Student: The target is a DUF930 domain-containing protein from Ancylobacter.

Target sequence: MIRATRMLSEQALDSPRSRGLRRSLATLAGDERMAQLCDLEAMEQVQAWNASFQPDRLVDYALSDTRMEGDTLVAHGGAFRSRRQWYEISFRCELDPSQRKVIGFAFHVGEAIPRDEWAIDNLAASR

Starting nanobody, numbered sequentially along its chain: QVQLQESGGGLVQAGGSLRLSCAASGNLFGLLRMGWYRQAPGKERELVAGILRNGRTGYADSVKGRFTISRDNAKNTVYLQMNSLKPEDTAVYYCAVRIVVDEENFGKYTYWGQGTQVTVSS

Here is the predicted structure of the unmutated complex.
Amino acid sequence: MIRATRMLSEQALDSPRSRGLRRSLATLAGDERMAQLCDLEAMEQVQAWNASFQPDRLVDYALSDTRMEGDTLVAHGGAFRSRRQWYEISFRCELDPSQRKVIGFAFHVGEAIPRDEWAIDNLAASR
Amino acid sequence: QVQLQESGGGLVQAGGSLRLSCAASGNLFGLLRMGWYRQAPGKERELVAGILRNGRTGYADSVKGRFTISRDNAKNTVYLQMNSLKPEDTAVYYCAVRIVVDEENFGKYTYWGQGTQVTVSS
């Protein structure tokens, strides 16, 4: 388990590349907005943790549903894609009371998911 | 701890059917998925079919349309209905259950059955 010491999603959202995501977040319901913020944080944290990863997609419910514990989103069965390979990820993502930014994050990167298992996890082979 | 009881393997002619069963007992609180893997001689173990905690299913391409996985939640039993069997389906079939065993550190463990032989004759 890795506990992040610095949150990365706020700066990532300020990027010109994130203009579409910022607009989507402004229109989303609280639970969907929280999930997208947490997914962004997870991908940024994975890349910061190990630069050989270049996460470009994350499915936080791939292996099991997520759950909310107060203002903390818990994903035990997530998956992220990096360099055309899917990897398991689990995380806890703590949001502020307004649910506008991530204030705590802990995660674990699991093994690469074998390609023949992608169908059961509903993981696309393509974008 | 989780204990797995497999049944249903055997010898069948091509085109025939078999139904595998796997009863899981013990603490399934952290269940992520249950499934069936197979391993033919000289080949790597491969996922055949799985069912997630939330009921979603998935299949290997080689078995889609022929195999069906299902779960009886009251009995904690997973089934694999295998129809239109082919000689290339010959393998040892393993039931597997993956569970979160350490909530704090995201620790996971996979429990495996002992395997059951499925042999499809031409």
């Amino acid at each position: 388990m890795i506990r992040a010491t610095r949150m990365l999603s706020e700066q990532a959202l300020d990027s010109p590349r994130s203009r579409g995501l910022r607009r989507s977040l402004a229109t989303l319901a609280g639970d969907e907005r929280m999930a997208q913020l947490c997914d962004l944080e997870a991908m940024e944290q994975v890349q910061a943790w190990n630069a050989s990863f270049q996460p470009d997609r994350l499915v936080d419910y791939a292996l099991s549903d997520t759950r909310m514990e107060g203002d903390t989103l818990v994903a035990h069965g997530g998956a992220f894609r990096s360099r055309r390979q899917w990897y398991e990820i689990s995380f806890r993502c703590e949001l502020d009371p307004s649910q506008r930014k991530v204030i705590g994050f802990a995660f674990h990167v699991g093994e690469a998911i074998p390609r023949d298992e992608w169908a059961i996890d509903n993981l696309a082979a393509s974008r | 701890q989780v204990q797995l009881q497999e049944s249903g393997g055997g010898l069948v002619q091509a085109g025939g059917s078999l139904r595998l069963s796997c009863a899981a007992s013990g603490n399934l609180f952290g269940l992520l998925r249950m499934g069936w893997y197979r391993q033919a001689p000289g080949k790597e173990r491969e996922l055949v079919a799985g069912i997630l905690r939330n009921g979603r299913t998935g299949y290997a391409d080689s078995v889609k349309g022929r195999f069906t996985i299902s779960r009886d939640n009251a009995k904690n039993t997973v089934y694999l209905q295998m129809n239109s069997l082919k000689p290339e389906d010959t393998a040892v079939y393993y039931c597997a259950v993956r569970i979160v065993v350490d909530e704090e550190n995201f620790g996971k463990y996979t429990y495996w059955g002992q395997g059951t032989q499925v042999t499809v004759s031409s």

Tutor: All structures and binding effects here are computed predictions, not measurements.

Student: The first trial changes the binder's arginine 56 to lysine. In CDR2, Arg56 rests against the target's Tyr61 and hydrogen-bonds to the backbone of Tyr61 and Ala62. What's the verdict?

Tutor: Neutral: predicted binding is about the same. Lysine gives up those contacts and only grazes the target's Asn122, which suggests they contribute little. The starting design remains the template, the best design so far.

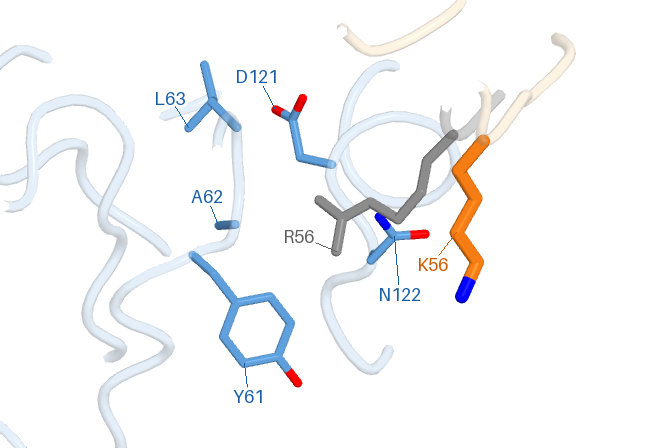
Arginine 56 to lysine, with the old side chain gray, the new one orange, and target residues including Tyr61, Ala62 and Asn122 blue. Throughout, dashed lines are the polar contacts of just the one model drawn; the discussion ignores those that don't recur across predictions.

Student: Tyr109, in the binder's CDR3, has no lasting contact with the target. Could you tell me whether tyrosine 109 to lysine improves affinity?

Tutor: Yes, predicted affinity improves, and Lys109 enters the template. It has no lasting contact either, and the binder's Leu52 loses its packing against the target's Ile120, so the contacts don't explain the gain.

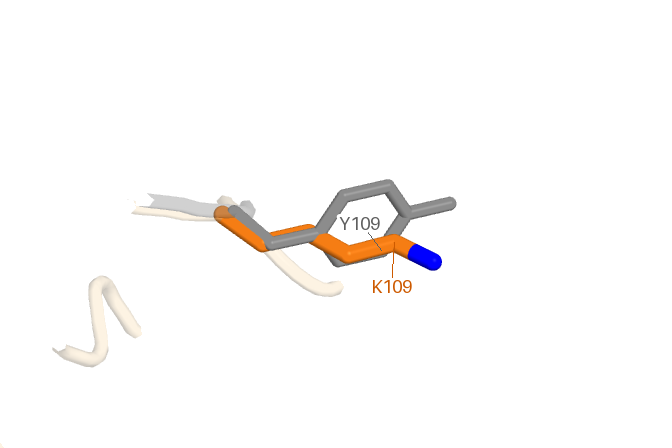
Tyrosine 109 to lysine, with no target residue near enough to draw.

Student: The binder's Thr57, in CDR2, also lacks a regular partner on the target. Is it true that threonine 57 to alanine would leave binding unaffected?

Tutor: Yes, essentially unaffected in the prediction. Alanine doesn't engage the target either, and the template keeps threonine.

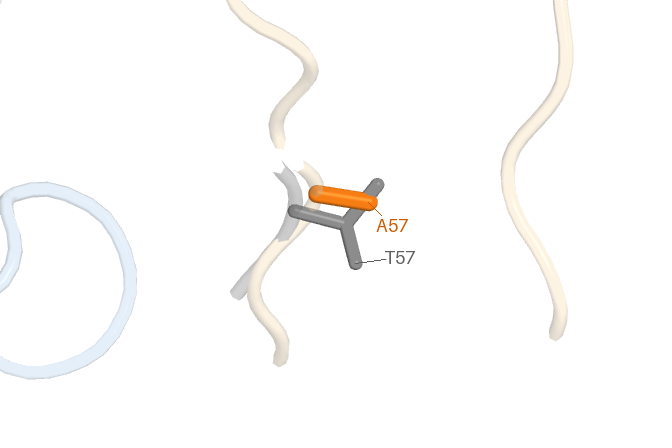
Threonine 57 to alanine, with no target residue in drawing range.

Student: In CDR2, Leu52 lies against the target's Leu63. If the template acquires leucine 52 to isoleucine, which way would binding move?

Tutor: Probably nowhere; modelled binding stays flat, so leucine stays. Isoleucine leans on the target's Ser64 instead, and the binder's Arg56 stops packing against Tyr61. Reshaping this hydrophobic side chain seems to shift contacts without benefit.

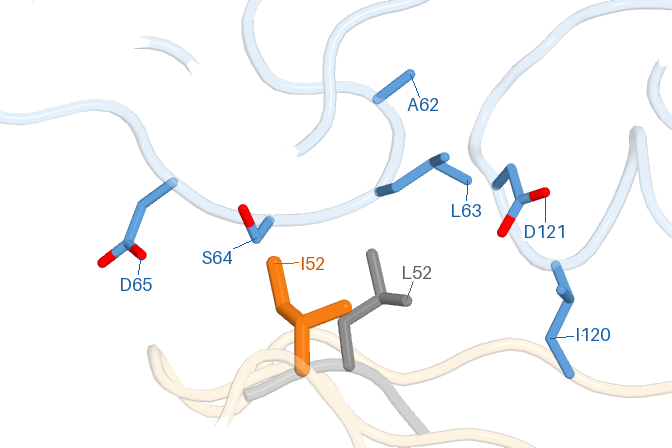
Leucine 52 to isoleucine, near the target's Leu63, Ser64 and Ile120.

Student: Lys108 in CDR3 lies along the target's His76, hydrogen-bonding to its backbone and to Ser90. Pick the word for binding with lysine 108 to asparagine: stronger or weaker?

Tutor: Weaker, as computed, so lysine stays. Asparagine keeps the backbone bond but loses the Ser90 bond and the His76 packing, probably because it is too short. Elsewhere, the binder's Asn54 and Arg56 lose contacts with the target's Asp65 and Tyr61, while its Leu47 gains one with Asp116.

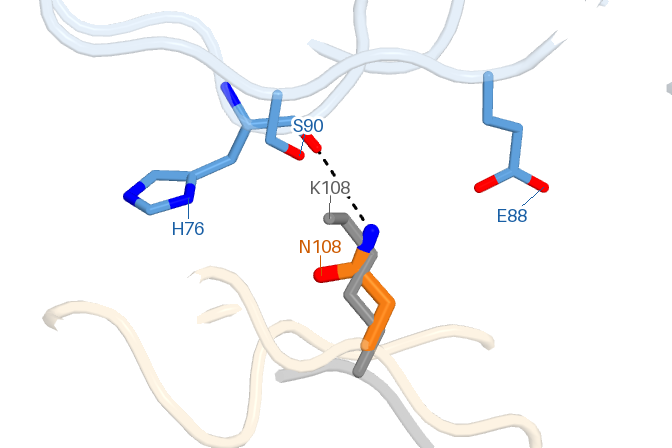
Lysine 108 to asparagine, beside the target's His76, Glu88 and Ser90.

Student: Arg98 in CDR3 forms a salt bridge with the target's Glu88. What's the verdict on arginine 98 to tyrosine?

Tutor: Favourable: predicted binding improves, and Tyr98 joins the template. It hydrogen-bonds to Glu88 and packs against both Glu88 and the target's Leu63, while the binder's Lys108 takes over the salt bridge. The ring plausibly adds hydrophobic contact without leaving the acid unpaired. That apparently outweighs the binder's losses, Arg56's packing against Tyr61 and Glu103's hydrogen bond to His76.

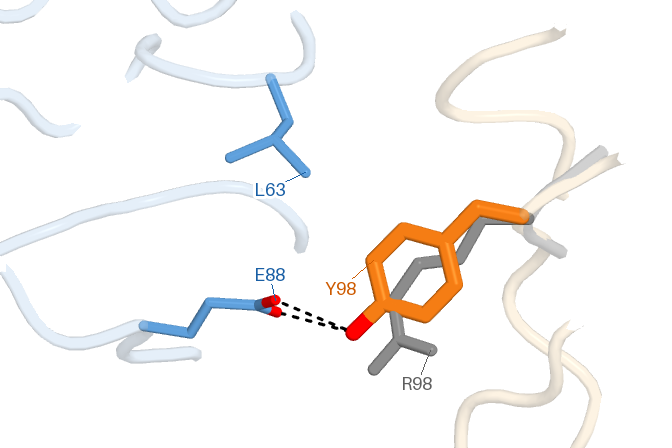
Arginine 98 to tyrosine, with the target's Leu63 and Glu88.

Student: Gly107 in CDR3 makes no persistent target contact. Does glycine 107 to lysine improve affinity?

Tutor: No, predicted affinity is steady, and the template is unchanged. Lysine finds no stable partner. A salt bridge appears between the binder's Glu104 and the target's Arg3, without evident benefit.

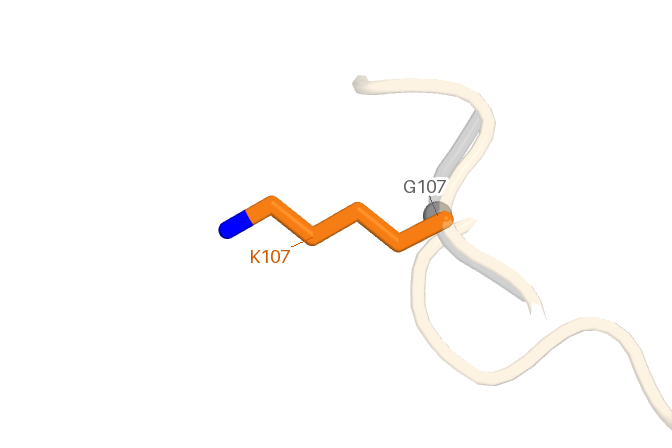
Glycine 107 to lysine, with no target residue close enough to show.

Student: The next trial combines leucine 52 to threonine, glycine 58 to asparagine and phenylalanine 106 to leucine. In CDR2, Leu52 now touches the target's Leu63 and Ile120, and Gly58 grazes Ile120. In CDR3, Phe106 nestles among the target's Met1, His76, Ser90, Phe91, Arg92, Ala106, Phe107 and His108. Is it true that binding would be unaffected?

Tutor: No, predicted binding drops sharply, and none of these is kept. The binder can no longer be placed reliably on the target, so there are no new contacts to read. Losing such a well-surrounded aromatic ring is a plausible cause, but the trial can't separate the three substitutions.

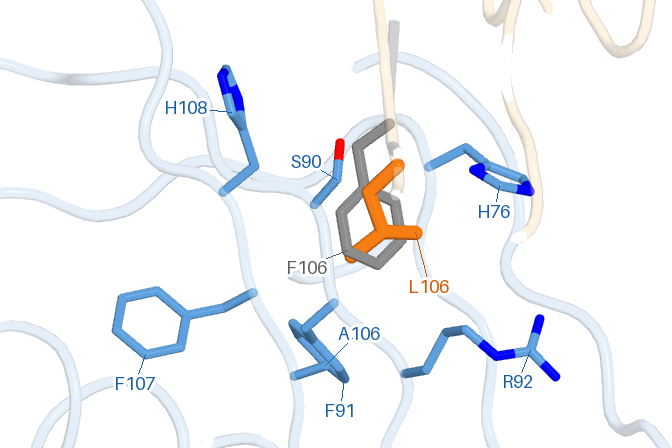
Phenylalanine 106 to leucine, among target residues including His76, Phe91, Arg92 and His108.

Student: Leu32 in CDR1 lightly brushes the target's Leu63, Ser64 and His76. If the template acquires leucine 32 to arginine, where would binding go?

Tutor: Far downward, the prediction says, so leucine stays. Again no trustworthy arrangement of the complex emerges. My inference is that a long, charged side chain fits poorly beside the target's hydrophobic Leu63.

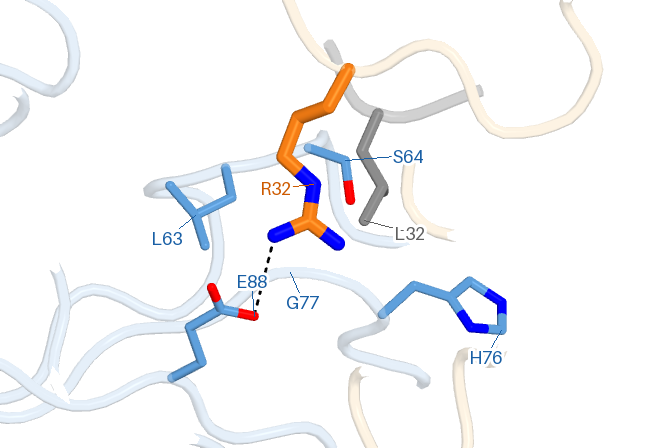
Leucine 32 to arginine, near the target's Leu63, Ser64, His76 and Glu88.

Student: Now take glycine 58 to serine alone, where the binder just reaches the target's Ile120. Stronger or weaker?

Tutor: Weaker in the model, and glycine stays. Serine packs against Ile120, but the salt bridge from the binder's Lys108 to Glu88 disappears. Even a small side chain here may nudge the binder out of position.

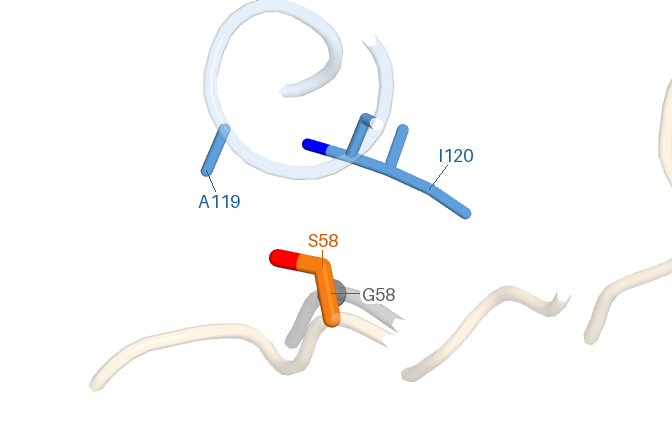
Glycine 58 to serine, beside the target's Ala119 and Ile120.

Student: And what's the verdict on glycine 58 to proline, at that same light contact?

Tutor: Unfavourable, with weaker predicted binding, so the template stands. Proline presses on the target's Ala119 and Ile120, and the same salt bridge is lost. Since serine and proline both add local contact and both fare worse, this position probably needs glycine's smallness or backbone freedom.

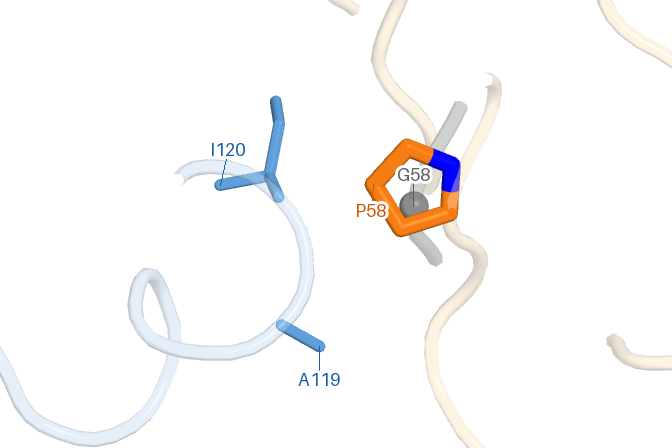
Glycine 58 to proline, beside the target's Ala119 and Ile120.

Student: The template's Lys108 pairs with the target's Glu88 and hydrogen-bonds to Ser90 and the His76 backbone. Can you tell me whether lysine 108 to arginine improves affinity?

Tutor: No, predicted affinity falls steeply, and lysine stays. Arginine makes the same interactions, so the contacts don't account for it. With asparagine also worse, the site may need both lysine's reach and its compact charged tip.

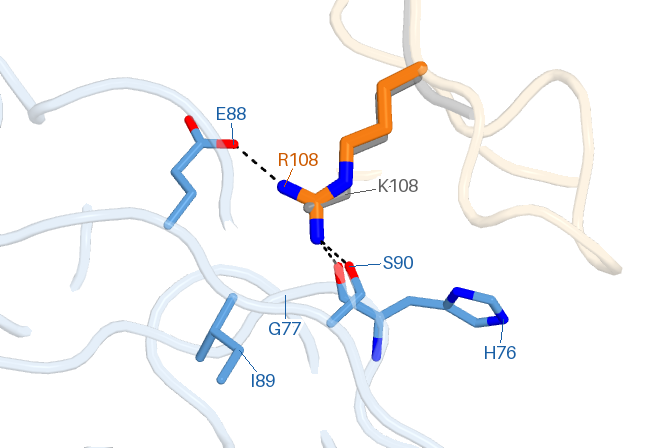
Lysine 108 to arginine, with target residues including His76, Glu88 and Ser90.

Student: Another trial combines arginine 56 to asparagine, threonine 57 to alanine and glycine 107 to lysine. The template's Arg56 now hydrogen-bonds to the target's Ala119 backbone and to Asn122, which it also lies against. Thr57 and Gly107 have no lasting contacts. Is it true that binding would be unaffected?

Tutor: No, binding is predicted to rise, and all three enter the template. Asn56 keeps only the hydrogen bond to Asn122, while Ala57 and Lys107 remain unengaged, so the contacts offer no clear reason. Those two were each neutral alone, but Asn56 isn't tried alone, and the gain could depend on the combination.

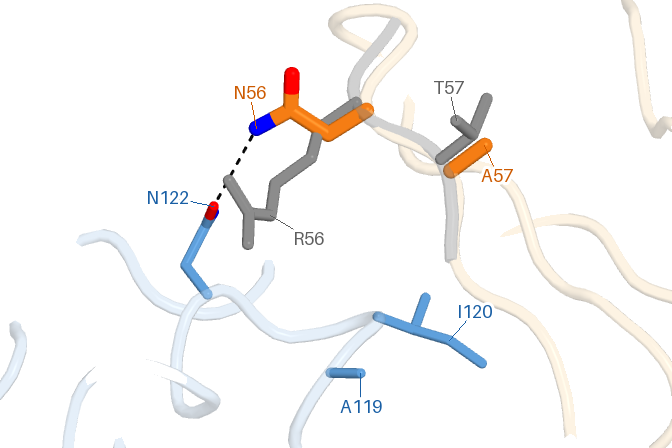
Arginine 56 to asparagine and threonine 57 to alanine, near the target's Ala119, Ile120 and Asn122.

Student: Gly50 in CDR2 skims the target's Ile120. If the template acquires glycine 50 to serine, which direction would binding move?

Tutor: Downward, by a large predicted margin, so glycine stays. Serine also only skims Ile120, leaving the drop unexplained by contacts. Perhaps there is no room for a side chain within the binder here.

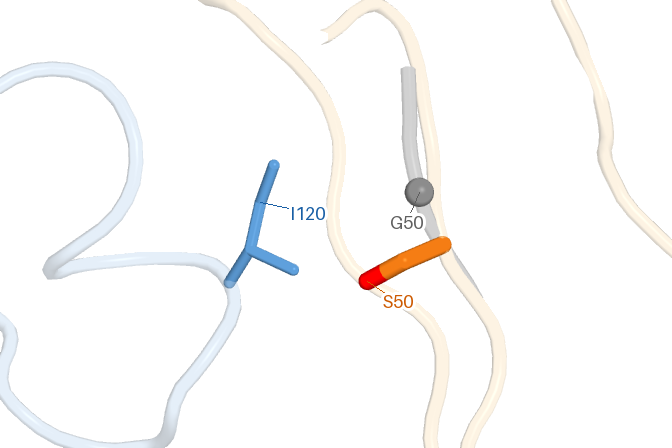
Glycine 50 to serine, next to the target's Ile120.

Student: The binder's Leu52 still rests against the target's Leu63 and Ile120. With leucine 52 to asparagine, is binding stronger or weaker?

Tutor: Stronger, as modelled, and Asn52 joins the template. It keeps the Leu63 contact and hydrogen-bonds to the target's Asp121 and the backbone of Ala62 and Ile120. Nearby, the binder's Arg53 gains a backbone-to-backbone bond with Leu63 and packs against Ser64, and its Asn54 bonds to the Tyr61 backbone, though Asn56 lets go of Asn122. The amide probably satisfies polar groups that neither leucine nor isoleucine can.

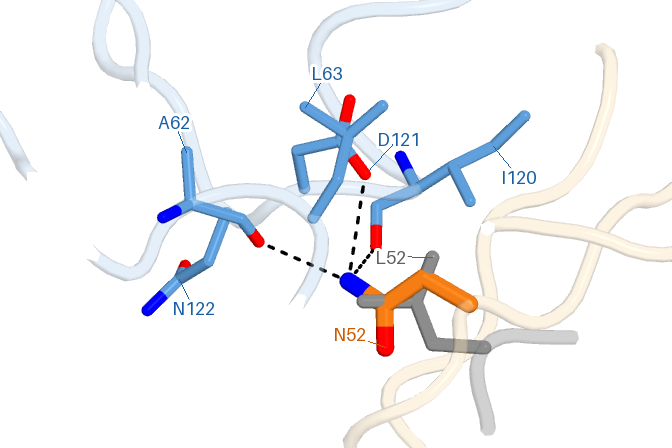
Leucine 52 to asparagine, among the target's Ala62, Leu63, Ile120 and Asp121.

Student: Which design is best overall?

Tutor: This last template, predicted to bind far better than the start. It carries Asn52, Asn56, Ala57, Tyr98, Lys107 and Lys109.

Final sequence: QVQLQESGGGLVQAGGSLRLSCAASGNLFGLLRMGWYRQAPGKERELVAGINRNGNAGYADSVKGRFTISRDNAKNTVYLQMNSLKPEDTAVYYCAVYIVVDEENFKKKTYWGQGTQVTVSS

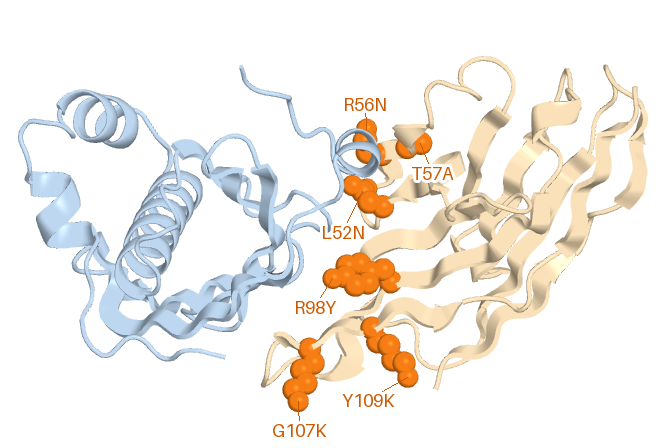
The whole final complex, with the target pale blue, the binder pale orange and the substituted side chains as orange spheres.

Student: So what does this target want from a binder?

Tutor: The predictions favour a CDR3 that covers the target's strands, with an aromatic Phe106 in the patch around Phe91 and His108, although that residue is never changed alone. They favour tyrosine at binder position 98, reaching both Leu63 and Glu88, and specifically lysine at 108, facing Glu88, Ser90 and His76.

In CDR2, they favour a hydrogen-bonding asparagine at 52, between the target's Leu63 loop and Ile120 helix. The binder's Arg33, Tyr37 and Leu47 also hold that helix in the model, and its Glu103 and Glu104 pair with the target's Arg67 and Arg3, but none of these is varied.

The predictions argue against side chains at binder positions 50 and 58, arginine at 32, and asparagine or arginine at 108. Neither adding contact nor conserving charge is enough to make a substitution safe.